The target is an HTH deoR-type domain-containing protein from the Rhizobium/Agrobacterium group.

Target sequence: MNELMLPERQQRIRDRLSVDGRVIAASLAAEFGVSEDTIRRDLRDMAAAGLCERVYGGALPVANCLTSLAQRSAQDKPRKQRLARTLLSSMQARSVVFLDAGSTNLALAELIPEAFELTIITNAAAIALALAEKPSVETILIGGKFDRMVGGAVGAEAVEQLRHFTPDLCVIGTCGFSRSGILSVYGHEDAAFKRAAVSQAKETAVAVTTEKIGVSAPFQIAEPGRYHRLIVEEGLDADSLFAARQHGCQIQFART

Starting minibinder: MSEEEREQRIDYLVQDLNYFKILMGSYRWKALRAGGNSDEIIKEAVEFAENFFDKFIEDLRKL

All structures and binding changes described here are computational predictions, not measurements.

## Trial 1: D16A

With D16A, predicted affinity for the target worsens. In the parent, the best design so far, Asp16 of the first helix forms salt bridges with target Arg85 and Arg255 and packs against the latter. The variant has no reliable binding pose, probably because alanine cannot pair with these positive charges.

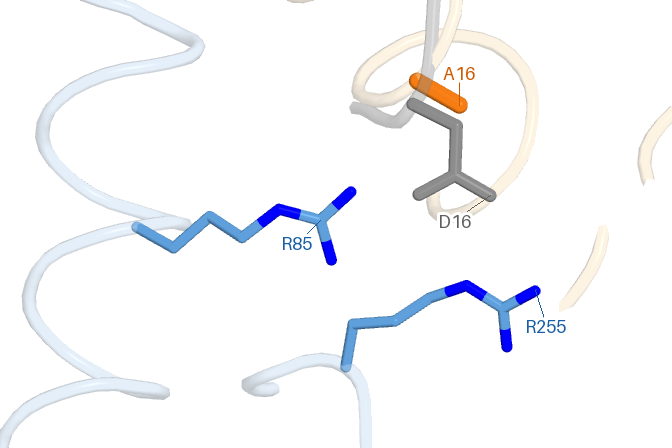
D16A overlaid on the parent's pose near target Arg85 and Arg255, with the old side chain gray, the new one orange and target residues blue. Dashes in these pictures mark polar contacts in a single prediction; a bond that most other predictions lack is treated as absent in the text.

## Trial 2: F20Q, L23V, W29L

F20Q, L23V and W29L together are expected to make the binder inferior to the parent. Binder Leu23 originally rests on target Pro113 and Trp29 on Ala115 and Pro135, while Phe20 makes no lasting contact. The variant's placement is uncertain. Smaller side chains may weaken the packing, but no single replacement can be blamed.

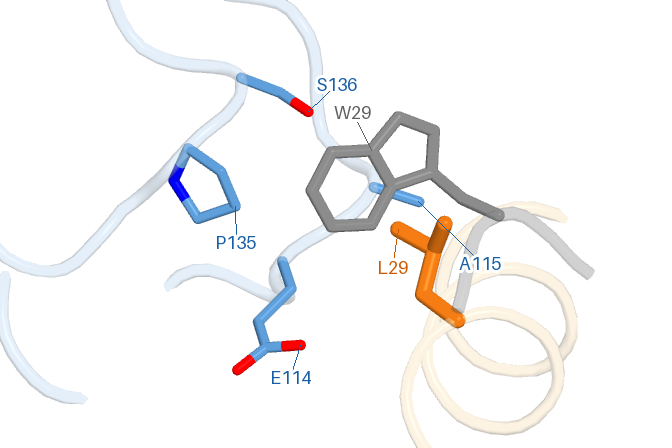
W29L beside target Glu114, Ala115, Pro135 and Ser136.

## Trial 3: Y12F, Y19W, W29R

The binder bearing Y12F, Y19W and W29R underperforms the parent in the prediction. Phenylalanine lacks the hydroxyl with which Tyr12 can hydrogen-bond to target Glu234. Tryptophan adds bulk where Tyr19 meets target Arg85 and Leu88, and arginine puts a charge where Trp29 touches nonpolar residues. Any of these could explain why no dependable pose emerges.

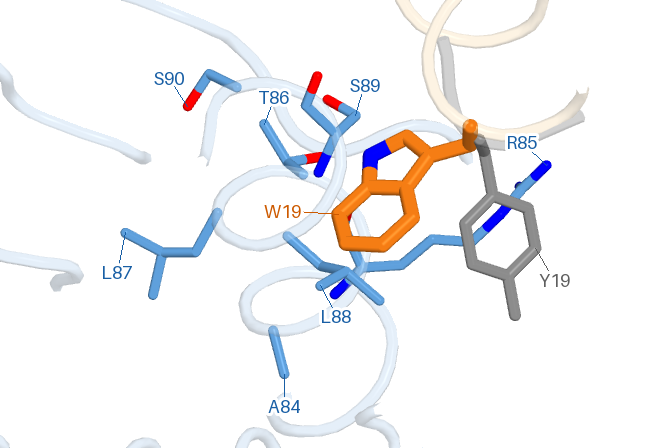
Y19W on the parent's pose, with target Ala84 through Ser90.

## Trial 4: D11E, Y19V, E47R

For D11E, Y19V and E47R, computed affinity is about the same as the parent's. Val19 keeps the contact with target Arg85 and trades Leu88 for Ser89, which binder Gln15 now also packs against. The aromatic ring thus seems dispensable. Glu11 only grazes target Gln252, and position 47, in the second helix, has no persistent contact before or after. The parent is retained.

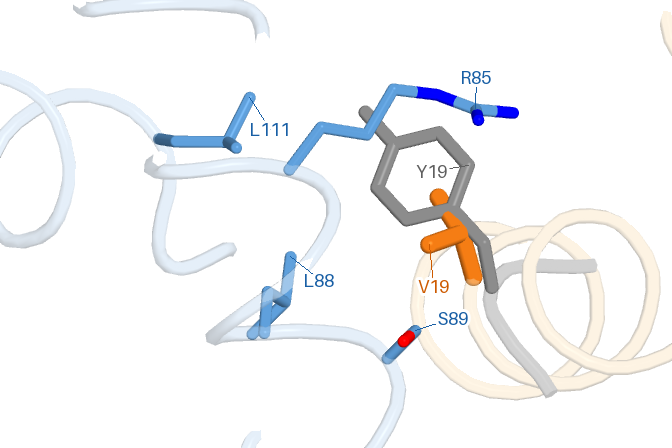
Y19V with target Arg85, Leu88, Ser89 and Leu111.

## Trial 5: L23G, S26I, D59E

L23G, S26I and D59E move predicted binding downward. Glycine removes the side chain that lies on target Pro113, and tends to destabilize helices. Isoleucine adds bulk where Ser26 skims the target's Pro113–Ala115 loop, and glutamate lengthens the acid that pairs with target Arg255. The pose becomes unreliable, and the individual effects cannot be separated.

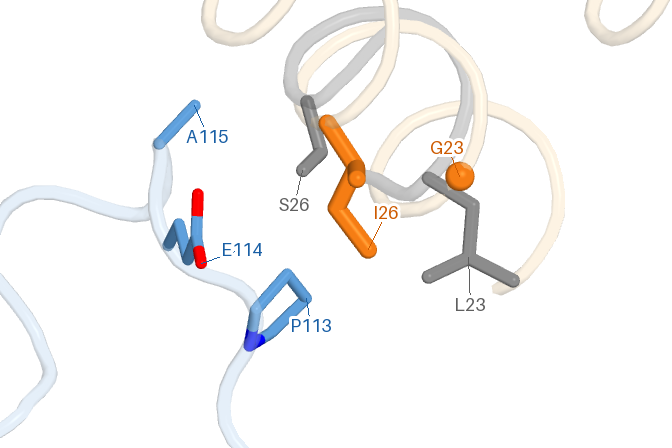
S26I and L23G on the parent's pose, near target Pro113, Glu114 and Ala115.

## Trial 6: I41V

The I41V variant roughly keeps its predicted affinity. Neither isoleucine nor the slightly smaller valine engages the target from this second-helix position, consistent with a neutral result. The parent is unchanged.

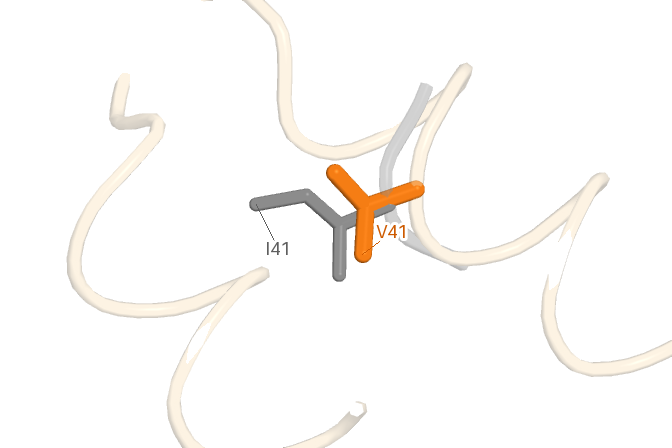
I41V, with no target residue near enough to be shown.

## Trial 7: D16Y

With D16Y, modelled affinity worsens. The salt bridges to target Arg85 and Arg255 are no longer possible, and the binder cannot be placed with confidence. Since both a small and a large neutral residue do poorly here, the missing negative charge is the likely cause.

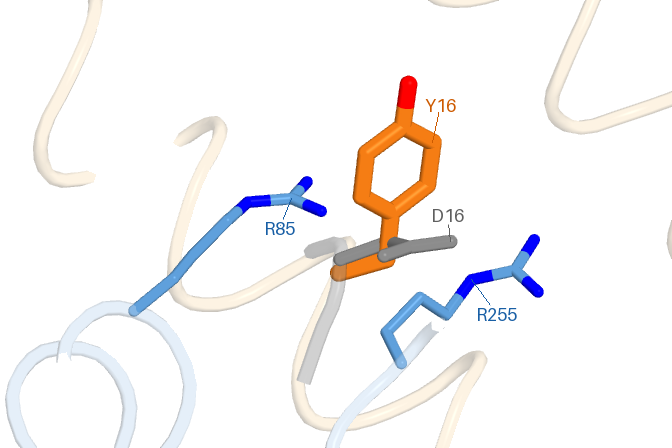
D16Y on the parent's pose, near target Arg85 and Arg255.

## Trial 8: R9K, L23Q, W29F

R9K, L23Q and W29F are predicted to leave the binder inferior to the parent. Arg9 has no regular target partner, and lysine preserves its charge. Glutamine is a polar substitute for the leucine on target Pro113, and phenylalanine offers Ala115 and Pro135 a smaller ring. Poorer nonpolar packing may underlie the lack of a settled pose.

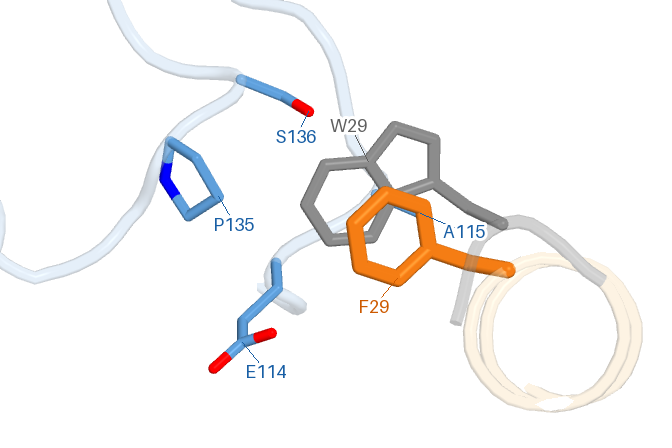
W29F near target Glu114, Ala115, Pro135 and Ser136.

## Trial 9: W29Y

The binder bearing W29Y is computed to perform much like the parent. Tyr29 preserves the packing on target Ala115 and Pro135 and also touches Glu114, so tryptophan itself appears unnecessary. The replacement is not kept.

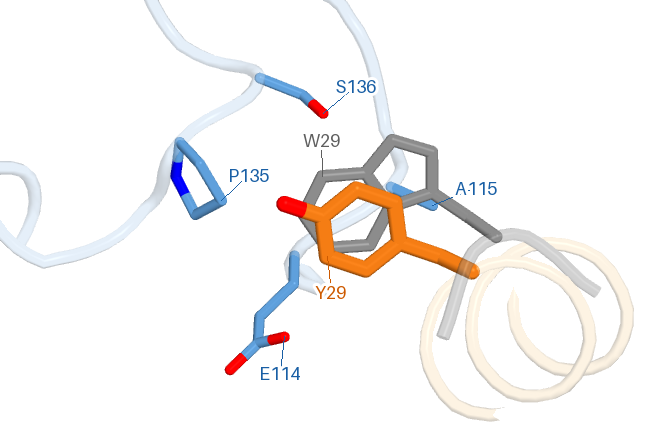
W29Y beside target Glu114, Ala115, Pro135 and Ser136.

## Trial 10: S26E

The S26E variant's predicted affinity is about equal to the parent's. Where serine only brushes the target loop, Glu26 packs against Pro113 and Glu114 and hydrogen-bonds to the backbone of Glu114 and Ala115. However, it sits near the like charge of Glu114, and binder Leu23 loses contact with Pro113. These effects may cancel, and Ser26 stays.

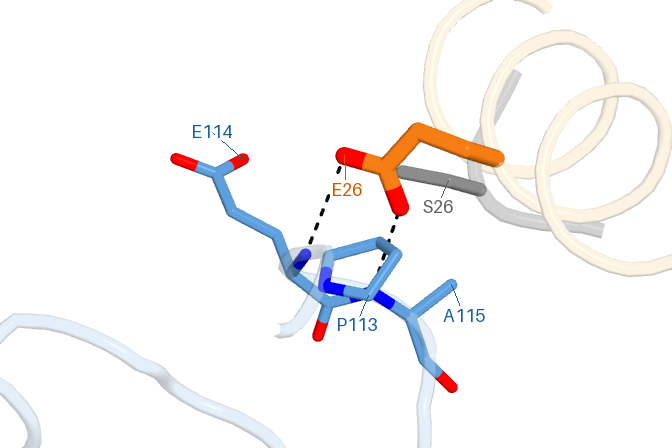
S26E with target Pro113, Glu114 and Ala115.

## Trial 11: D16F, Y19R, W29F

For D16F, Y19R and W29F, the computed direction of binding is downward. Phe16 removes the acid between target Arg85 and Arg255, Arg19 brings a positive charge to a position facing Arg85, and Phe29 shrinks the ring at Ala115. No convincing pose results. Given trials 1 and 7, losing Asp16 could be enough.

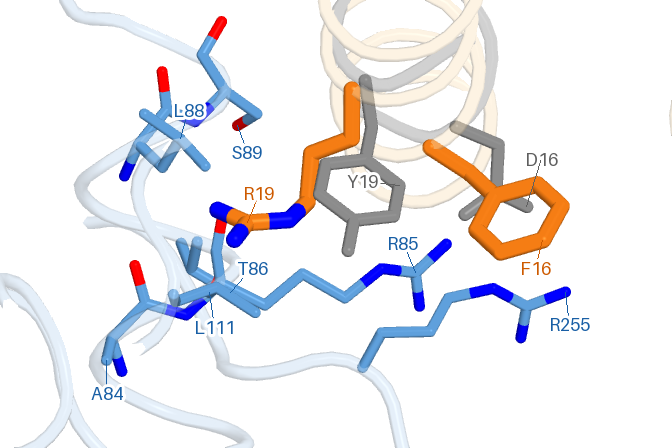
Y19R and D16F on the parent's pose, with target residues including Arg85, Leu88, Ser89 and Arg255.

## Trial 12: Y19V, E47R, A49I

The variant with Y19V, E47R and A49I gains predicted affinity and becomes the parent. As in trial 4, Val19 packs on target Arg85 and Ser89 rather than Arg85 and Leu88, and binder Gln15 reaches Ser89. Positions 47 and 49 stay out of regular contact. That earlier, neutral variant differs only in having D11E and lacking A49I. Ile49 may help the binder's own packing, or Asp11 may be preferable, but the contacts do not settle this.

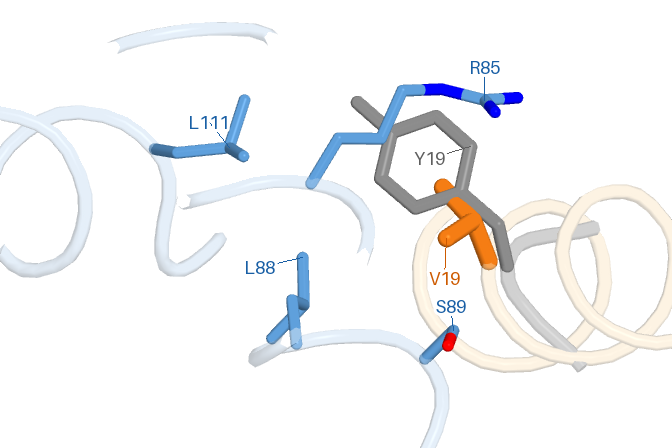
Y19V among target Arg85, Leu88, Ser89 and Leu111.

## Trial 13: Q8N, L23I, K55A

With Q8N, L23I and K55A, predicted affinity worsens sharply. Asparagine shortens the side chain that packs on target Phe253, and isoleucine changes the shape presented to Pro113. Alanine removes a positive charge near target Arg255, which in principle should help. The pose is nonetheless unresolved, so the packing changes are plausible but unproven causes.

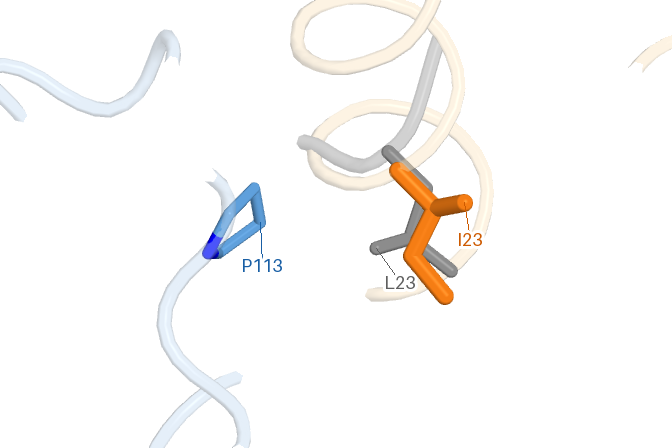
L23I next to target Pro113.

## Trial 14: R28M, W29L, I41V

R28M, W29L and I41V are expected to make the binder superior to the parent, and are carried forward. Trp29 lay against target Glu114, Ala115 and Pro135, whereas Leu29 touches only Ala115. Positions 28 and 41 make no sustained contact.

Elsewhere, binder Glu50 gains a salt bridge to target Arg94, although Arg47 also approaches that positive charge. At target Arg255, the Asp59 salt bridge, Asp16 packing and unfavorable proximity of Lys55 all disappear. The second helix may have shifted relative to the target. I41V alone was neutral earlier, which points tentatively to the other replacements.

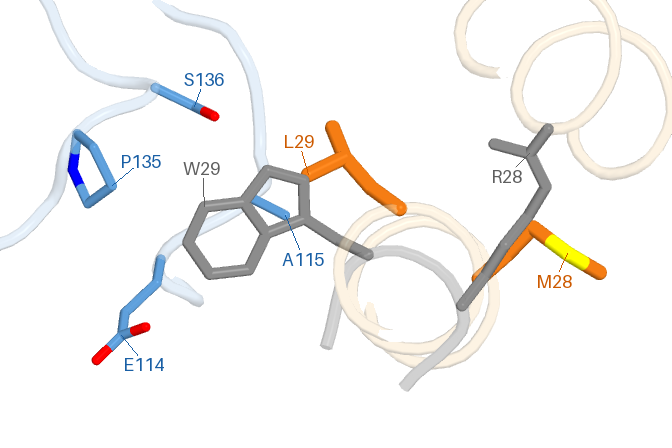
W29L and R28M, with target Glu114, Ala115, Pro135 and Ser136.

## Trial 15: K43S

The binder bearing K43S outperforms the parent in the prediction and takes its place. This second-helix position has no stable target contact as lysine or serine, so contacts do not explain the gain. Removing a positive charge might suit a site rich in arginine.

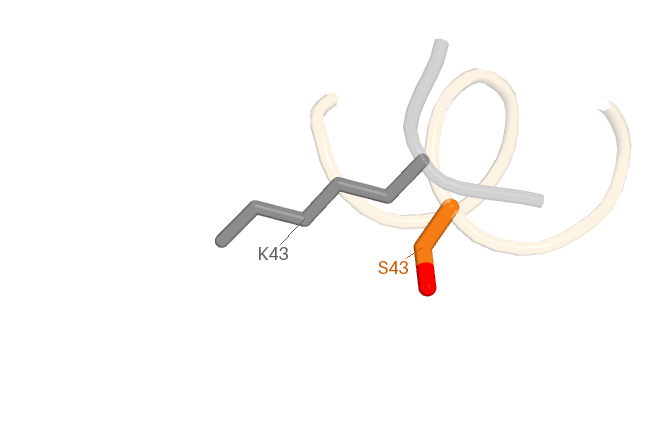
K43S, with no target residue close enough to appear.

## Trial 16: F20Q, G25A, I42V, D54N

With F20Q, G25A, I42V and D54N, computed affinity is higher than the parent's, and the set is kept. None of these positions holds a target contact before or after. Binder Ser26 moves its hydrogen bond from the backbone of target Ala115 to that of Phe116, Arg33 gains a salt bridge to target Glu117, and Arg47 packs on target Arg94. The effect is presumably indirect, perhaps through alanine stabilizing the first helix, but no replacement is isolated.

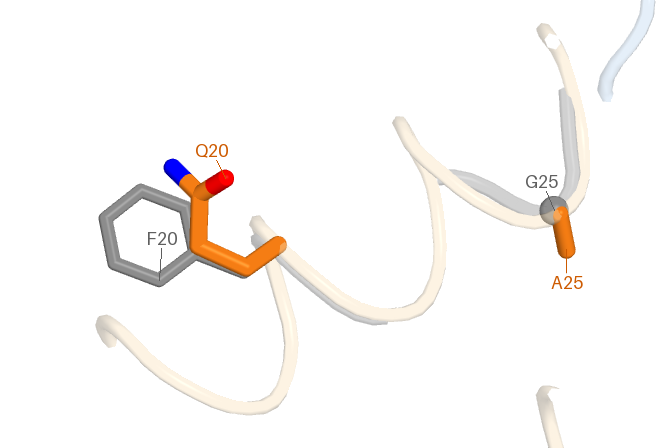
F20Q and G25A, with no target residue within drawing range.

## The final design and the target's preferences

The best design is that of trial 16, which accumulates the replacements of trials 12, 14, 15 and 16. It is predicted to bind far better than the starting design, with a confidently modelled interface.

Final sequence: MSEEEREQRIDYLVQDLNVQKILMASYMLKALRAGGNSDEVVSEAVRFIENFFNKFIEDLRKL

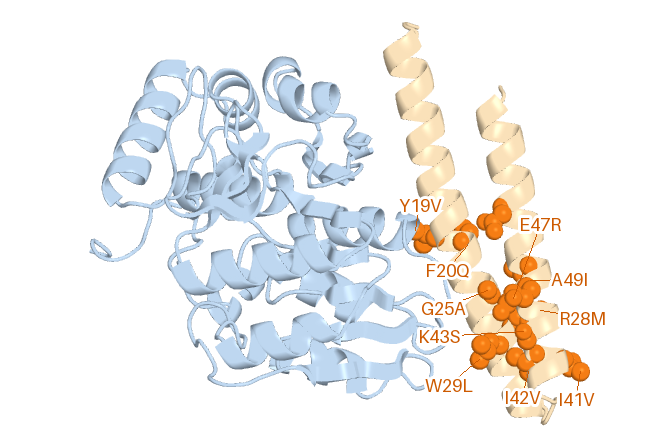
The final complex, with the target pale blue, the binder pale orange and side chains that differ from the start as orange spheres.

The predictions favor a first helix that presents an acid, Asp16, to target Arg85 and Arg255. This is the best-supported requirement. Around it, binder Tyr12 hydrogen-bonds to target Glu234 and, like Gln8, packs on Phe253. Binder Gln15 and Asn18 supply polar groups for target Thr86 and the backbones of Phe253 and Ser89.

Further along, nonpolar Ile22 and Leu23 cover the target patch of Leu88, Pro113 and Phe116. Valine suffices at binder position 19 and leucine at 29, while Ser26 hydrogen-bonds to the target loop's backbone. At the edges, binder Lys30, Arg33 and Glu50 pair with target Glu114, Glu117 and Arg94, respectively, although none is tested directly.

The predictions argue against neutral residues at position 16. They also suggest caution with Leu23, since every variant that replaces it fares worse, though always alongside other changes. Extra contacts bring no computed benefit in themselves, as S26E shows, whereas positions away from the interface, such as 43, are worth exploring.